The target was a NUDIX hydrolase from Alphaproteobacteria.

Target sequence: MQVARQIAALPFRHEDDGTVRVLLVTSREAKRWIIPKGWPWPGCDDWLGAAHEAREEAGIIGRMAPTALGSFVYEKRRSTSIIPVRVTVYLLEVTDMLDDWPEKHERQRAWFTPAEAAQAVDVPGLKAMLQSVADLARSARL

Starting nanobody, numbered sequentially along the chain: QVQLVETGGGLVQPGGSLRLSCTASGFSIRYYFLTWYRQAPGKQRELVAVIDGATGRSNYTDSVRGRFTISRDNTKNMVYLQMNSLKPEDTAVYYCNVYKSSSWGQGTQVTVSS

Folding the sequences together gives this model.
Amino acid sequence: MQVARQIAALPFRHEDDGTVRVLLVTSREAKRWIIPKGWPWPGCDDWLGAAHEAREEAGIIGRMAPTALGSFVYEKRRSTSIIPVRVTVYLLEVTDMLDDWPEKHERQRAWFTPAEAAQAVDVPGLKAMLQSVADLARSARL
Amino acid sequence: QVQLVETGGGLVQPGGSLRLSCTASGFSIRYYFLTWYRQAPGKQRELVAVIDGATGRSNYTDSVRGRFTISRDNTKNMVYLQMNSLKPEDTAVYYCNVYKSSSWGQGTQVTVSS
């Protein structure tokens, strides 16, 4: 079985009180909370592709960390099979939000605390990753 | 209404330089990822370079890295491709586009003649 690979952005912002918020979007069909993600661009660095997925799906602009935060695996159900997908995640510090963007009418976006975000998403690896962001923010390492 | 027009192509000797321009109208490039693609005869269209109009960050396919530079001017709504150290294998029609657009302009021909 072939392991597919995706890239994602984990958008965040600093709050005045020193805490952070993360941005989630809904998936197009099932309306489940996820982070912006998609397939890598041939010949292009993954962090730039992740920034593009965040622009298209969430309408956000920001500073991308070029070093990955980490990865998680989820299982993508197909009509006749289940394939594992490894998602490499890059932090995106949001600096601006668009009022109109390509997938605005197909997706919702919302700000969560990292703990709320971890509870809102379904994929166990993504939950764990979001909790690690909460720990980093609490220790002032973000 | 939305339009991207490529200019600046021409005939150049190997080792030479050329600067392509892309004029955007009907939208602001600031909010989009802008690309240069190229297509040689009998070949598939391939990505050359990409720039985030908002941040100015860019990337390149390996075959042009270090030789080509993508840039943009948000006040003029233009995207550029500076091509240095040109090789015969760079011969192609070059296209400017917004990422994921299925609508292509006429492009501009670059010919590197040995």

All structures and binding effects here were computed, and none was measured experimentally.

The first candidate, F33W+S58A, was predicted to weaken binding greatly. The binder's F33, in CDR1, had rested against L48, A51, H52 and R55 of a target helix, while S58 in CDR2 only grazed L48. No reliable complex emerged. A larger ring may have crowded the helix, but the two changes could not be separated.

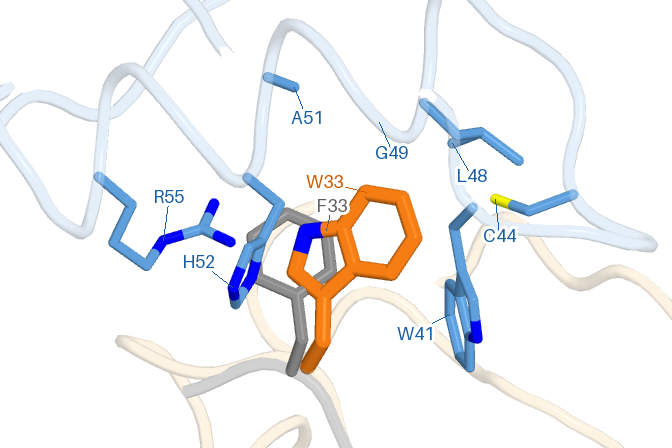
F33W near target L48, A51, H52 and R55, with the old side chain gray, the new one orange and target residues blue. Throughout, dashed lines are the polar contacts of just the one model drawn; the description keeps to bonds found in a majority of the models.

F33L+A54L also brought a large predicted loss of binding against the starting design, with no dependable pose. Leucine removed the flat aromatic face at binder position 33 and added bulk at 54, where alanine had touched the target's I61. Either could have spoiled the fit.

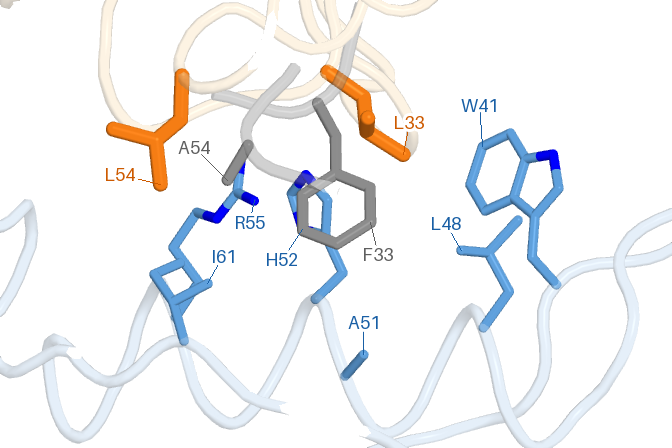
F33L+A54L with target L48, A51, H52, R55 and I61.

R57L+Y99L was predicted to strengthen binding, and became the current lead. In CDR2, L57 lay against the target's W47, as arginine had, but without the charge. In CDR3, L99 kept contact with target W41 and H52 but gave up tyrosine's hydrogen bond to W41. The binder's framework Y37 now bonded to that tryptophan, and its L47 reached target G43. The smaller leucine may have let the framework settle closer to this loop.

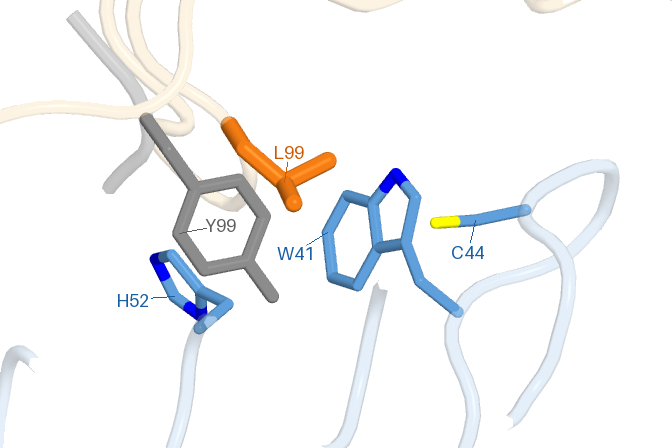
Y99L beside target W41, C44 and H52.

With Y32W+N59H, predicted binding weakened. Binder position 32 went from brushing the target's R55 and P102 to making no lasting contact. H59 kept asparagine's hydrogen bond to target D45, added one to the G43 backbone and touched C44 and L48. However, the binder's Y37 lost its bond to W41, and its L47 left G43 and C44. The new contacts perhaps came at the framework's expense.

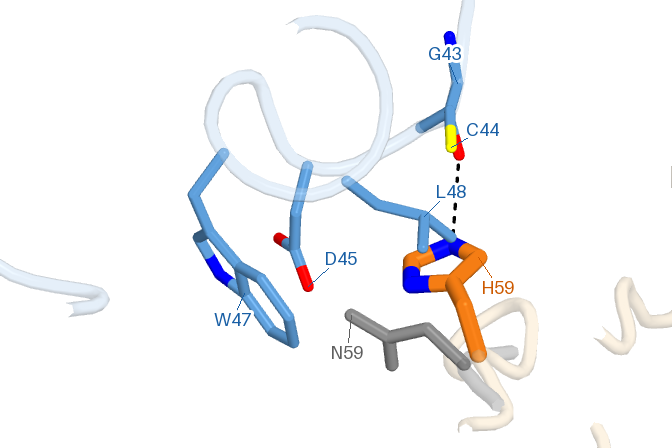
N59H among target G43, C44, D45, W47 and L48.

Y31F+F33L was predicted to weaken binding sharply and gave no trustworthy pose. The binder's Y31, which leaned on target L98, lost only a hydroxyl. Suspicion therefore fell more on leucine replacing the ring against the helix, though that change was again not tested alone.

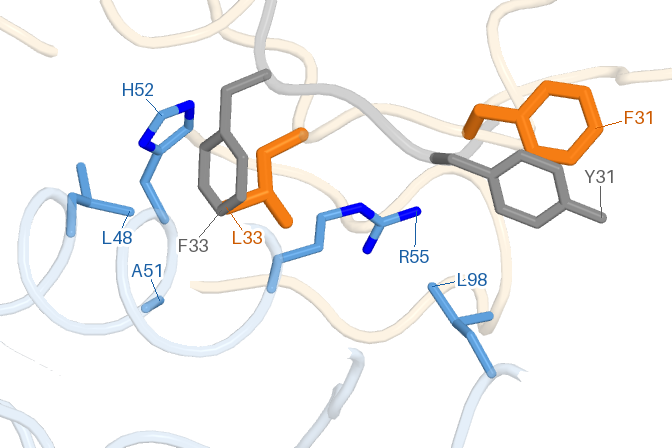
Y31F+F33L near target L48, A51, H52, R55 and L98.

For R30Y+F33D, the predicted weakening was also large. In the current lead, the binder's R30 only skimmed target R55, whereas F33 covered a largely nonpolar patch. Burying aspartate there would probably cost much of its hydration, which could explain why no convincing complex formed.

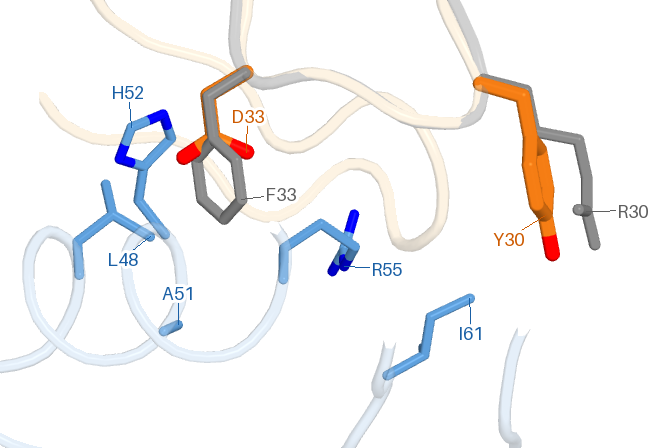
R30Y+F33D laid onto the earlier design's pose, with target L48, A51, H52, R55 and I61.

Y32T+D52E was predicted to weaken binding severely, leaving the nanobody without a reliable placement. Its Y32 had been marginal at the interface, but its D52 in CDR2 formed a salt bridge with the target's R55. Glutamate keeps the charge and reaches farther, so the bridge may have needed the shorter side chain. Y32 might also have supported the shape of CDR1.

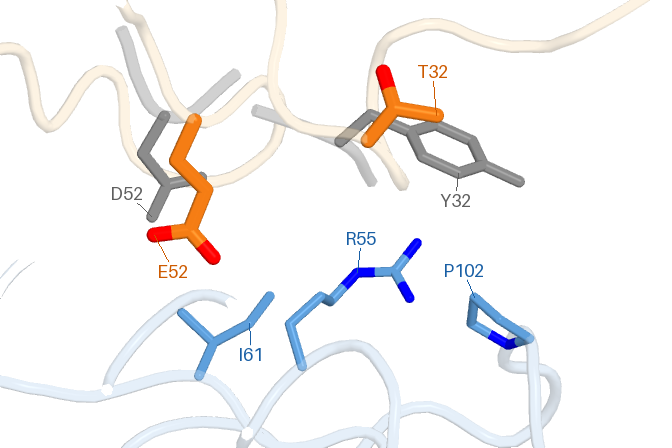
Y32T+D52E with target R55, I61 and P102.

The candidate F33W+L99Q lowered predicted binding strength. The binder's W33 retained phenylalanine's helix contacts and also reached target W41, so tryptophan could be accommodated here. Q99 stayed against target H52 but lost W41, and the binder's L47 lost target C44. A polar amide was plausibly a poorer neighbor for W41 than leucine.

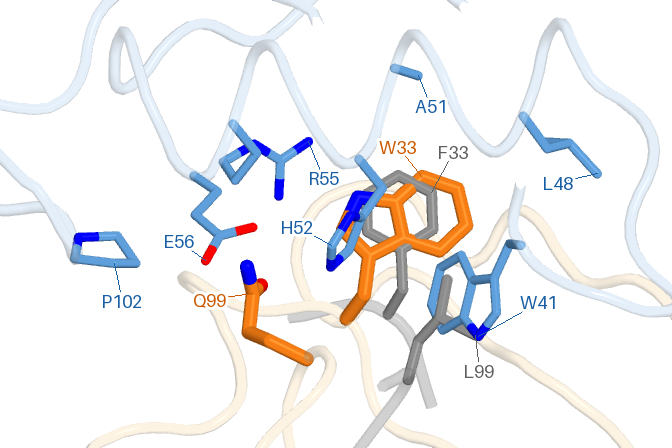
F33W+L99Q near target W41, L48, A51, H52 and R55.

R30D+Y31E caused a steep fall in predicted binding, and no credible pose remained. These adjacent CDR1 residues had lain by the target's R55 and L98, respectively. Acids might seem suited to an arginine, but glutamate is a poor partner for leucine. Target D96, which had paired with R30 in the starting design, may also have repelled them.

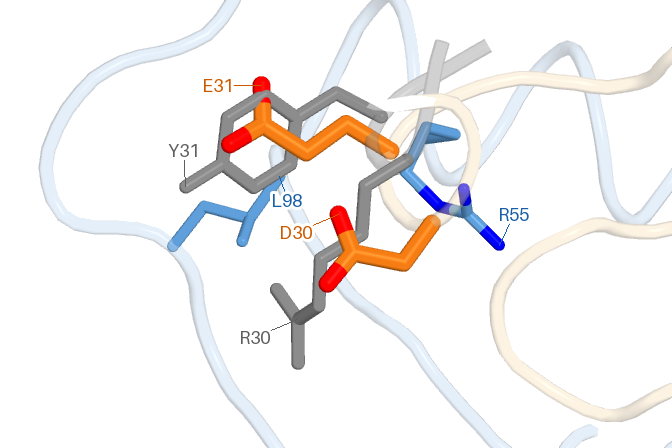
R30D+Y31E beside target R55 and L98.

Y31L+L57Q was predicted to strengthen binding greatly, and both changes entered the current lead. The binder's L31 gave up contact with target L98 but restored a backbone hydrogen bond to R55 seen in the starting design. Q57 kept W47, extended to R63 and M64 on a target strand, and hydrogen-bonded to the M64 backbone, which leucine's side chain cannot do. The binder's N59 also shifted its bond to the backbone of target D45 and settled against D45 and L48. The gain could have come from either site.

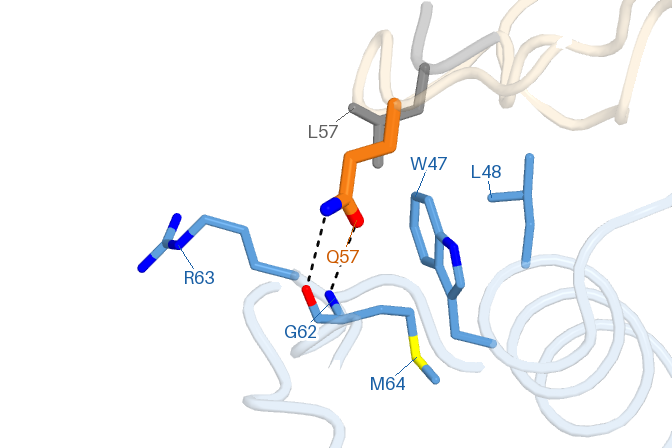
L57Q with target W47, L48, G62, R63 and M64.

F33Y+T55G weakened predicted binding substantially, with no secure pose. Tyrosine added a hydroxyl to the binder's ring against the helix, where it may have lacked room or a partner. Glycine could have loosened CDR2, in which T55 had lightly touched the target's I61 and G62.

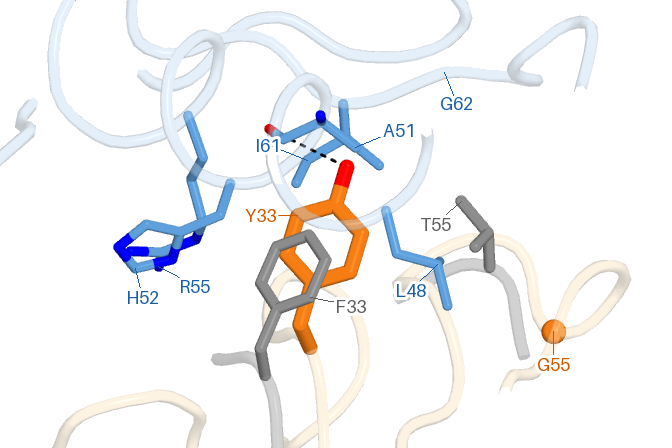
F33Y+T55G near target L48, A51, H52, R55, I61 and G62.

F33Y+S58M was likewise predicted to weaken binding by a wide margin. The binder's Y33 held target L48, A51 and R55 but lost H52, while M58 made no steady contact where serine had grazed W47 and L48. The binder's N59 also lost its bond to the D45 backbone, though it still hydrogen-bonded to that target residue. The hydroxyl may have shifted the ring and disturbed the surrounding fit.

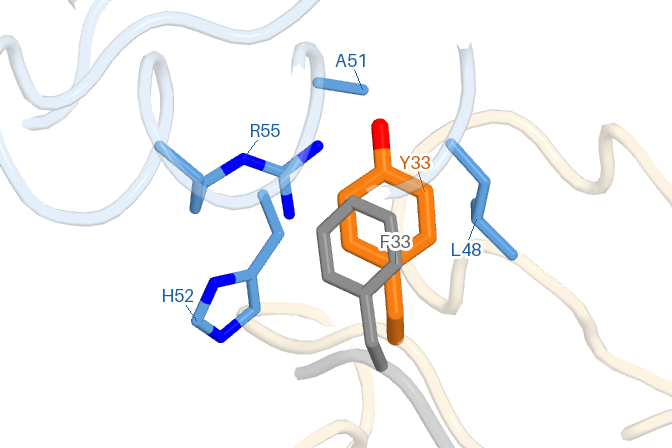
F33Y against target L48, A51, H52 and R55.

Q57N+N59G left predicted binding essentially unchanged and was not carried forward. The binder's shorter N57 kept target W47 but lost R63, M64 and the backbone bond. G59 lost its hydrogen bond and scarcely reached target D45 and L48. The contacts did not explain why these losses cost so little, and the result cautioned against treating either hydrogen bond as essential.

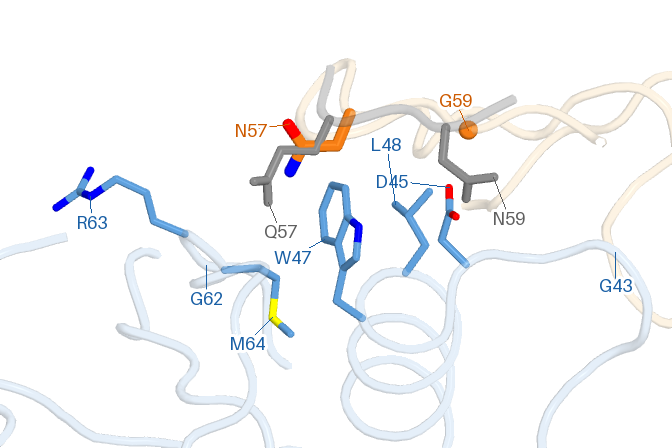
Q57N+N59G with target D45, W47, L48, R63 and M64.

A large predicted drop in binding followed T55P+S58G, which yielded no dependable complex. Both binder residues had only glancing contacts, T55 with target I61 and G62, and S58 with W47 and L48. Proline restricts the backbone and glycine frees it, so a distorted CDR2 seemed likelier than lost contacts as the cause.

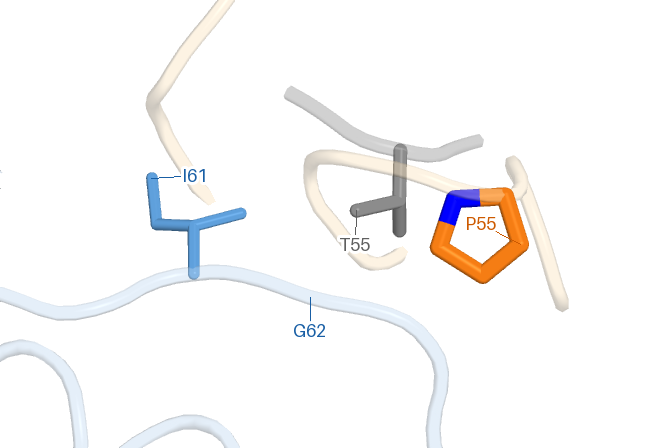
T55P beside target I61 and G62.

L31V+T55V strengthened predicted binding and became the current lead. The binder's V31 preserved the backbone bond to target R55 and regained contact with L98. V55, similar in shape to threonine but nonpolar, sat against target G62 and made a backbone hydrogen bond with R63. These compact, branched side chains may have helped both loops lie closer to the target.

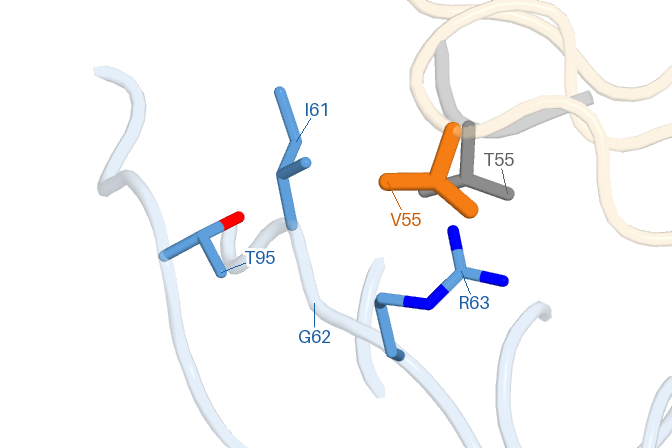
T55V with target I61, G62, R63 and T95.

Q57R+K100V was predicted to weaken binding markedly and produced no reliable pose. Valine removed the binder's CDR3 lysine, which lay along target W41 and H52 and formed a salt bridge with E53. Arginine replaced Q57's neutral amide with a positive charge near target R63. Since the starting design had docked with R57, losing K100 was the stronger suspect.

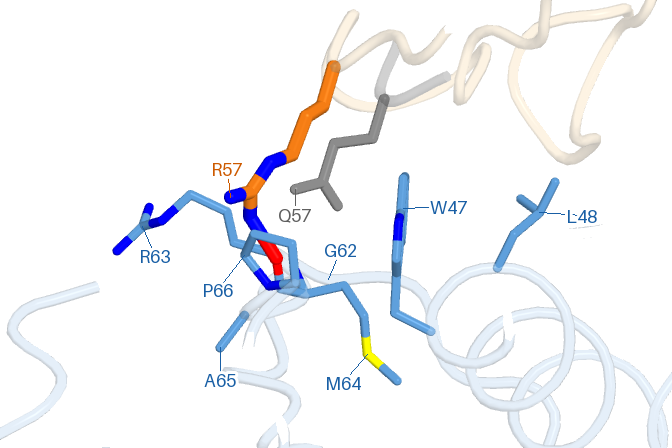
Q57R near target W47, R63 and M64.

V31Y+V55Y led to much weaker predicted binding. The binder's Y31 kept its backbone bond to target R55 and its L98 contact, and added I61. Y55 spread across target I61, G62, R63 and T95, hydrogen-bonding to T95 but losing the backbone bond to R63. Meanwhile the binder's A54 lost I61, and its Q57 lost R63 and M64. The bulky rings may have pushed CDR2 off the strand.

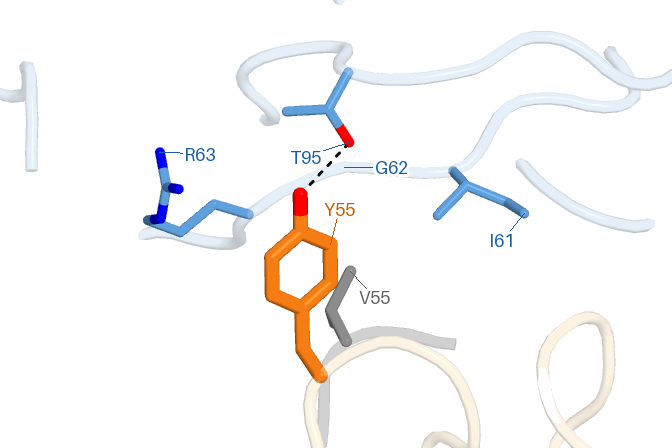
V55Y over target I61, G62, R63 and T95.

The best design overall was thus the L31V+T55V candidate, which differed from the start by Y31V+T55V+R57Q+Y99L. It had a confidently modelled interface and was predicted to bind far more strongly than the starting nanobody.

Final sequence: QVQLVETGGGLVQPGGSLRLSCTASGFSIRVYFLTWYRQAPGKQRELVAVIDGAVGQSNYTDSVRGRFTISRDNTKNMVYLQMNSLKPEDTAVYYCNVLKSSSWGQGTQVTVSS

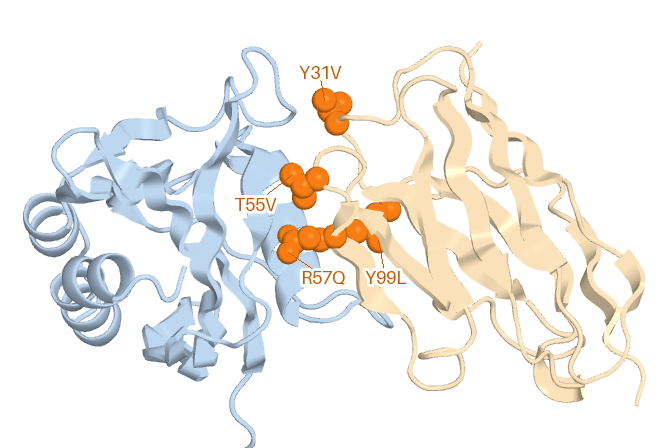
The whole final complex, with the target pale blue, the binder pale orange and side chains differing from the start as orange spheres.

The predictions favored a binder centered on the target helix, with phenylalanine at 33 covering L48, A51, H52 and R55. Every candidate replacing it fared worse, although each carried a second change. Complementary charges surrounded it, with binder D52 meeting target R55, K100 meeting E53, R30 meeting D96 and framework R65 meeting D45.

On one flank, the target's W41 loop suited a nonpolar leucine at binder position 99, supported by framework Y37 and L47. On the other, the surface from target I61 to M64 and L98 suited compact binder residues, with valine at 31 and 55 and alanine at 54. A neutral amide at binder position 57 fitted beside target W47, although its bond to M64 appeared dispensable, as did the bond from binder N59 to target D45.

The predictions argued against paired tyrosines at binder positions 31 and 55, acids in CDR1, lengthening D52, removing K100, and proline or glycine at 55, all judged from paired changes. Extra contacts from a larger side chain were no guarantee of stronger predicted binding, particularly when its neighbors lost theirs.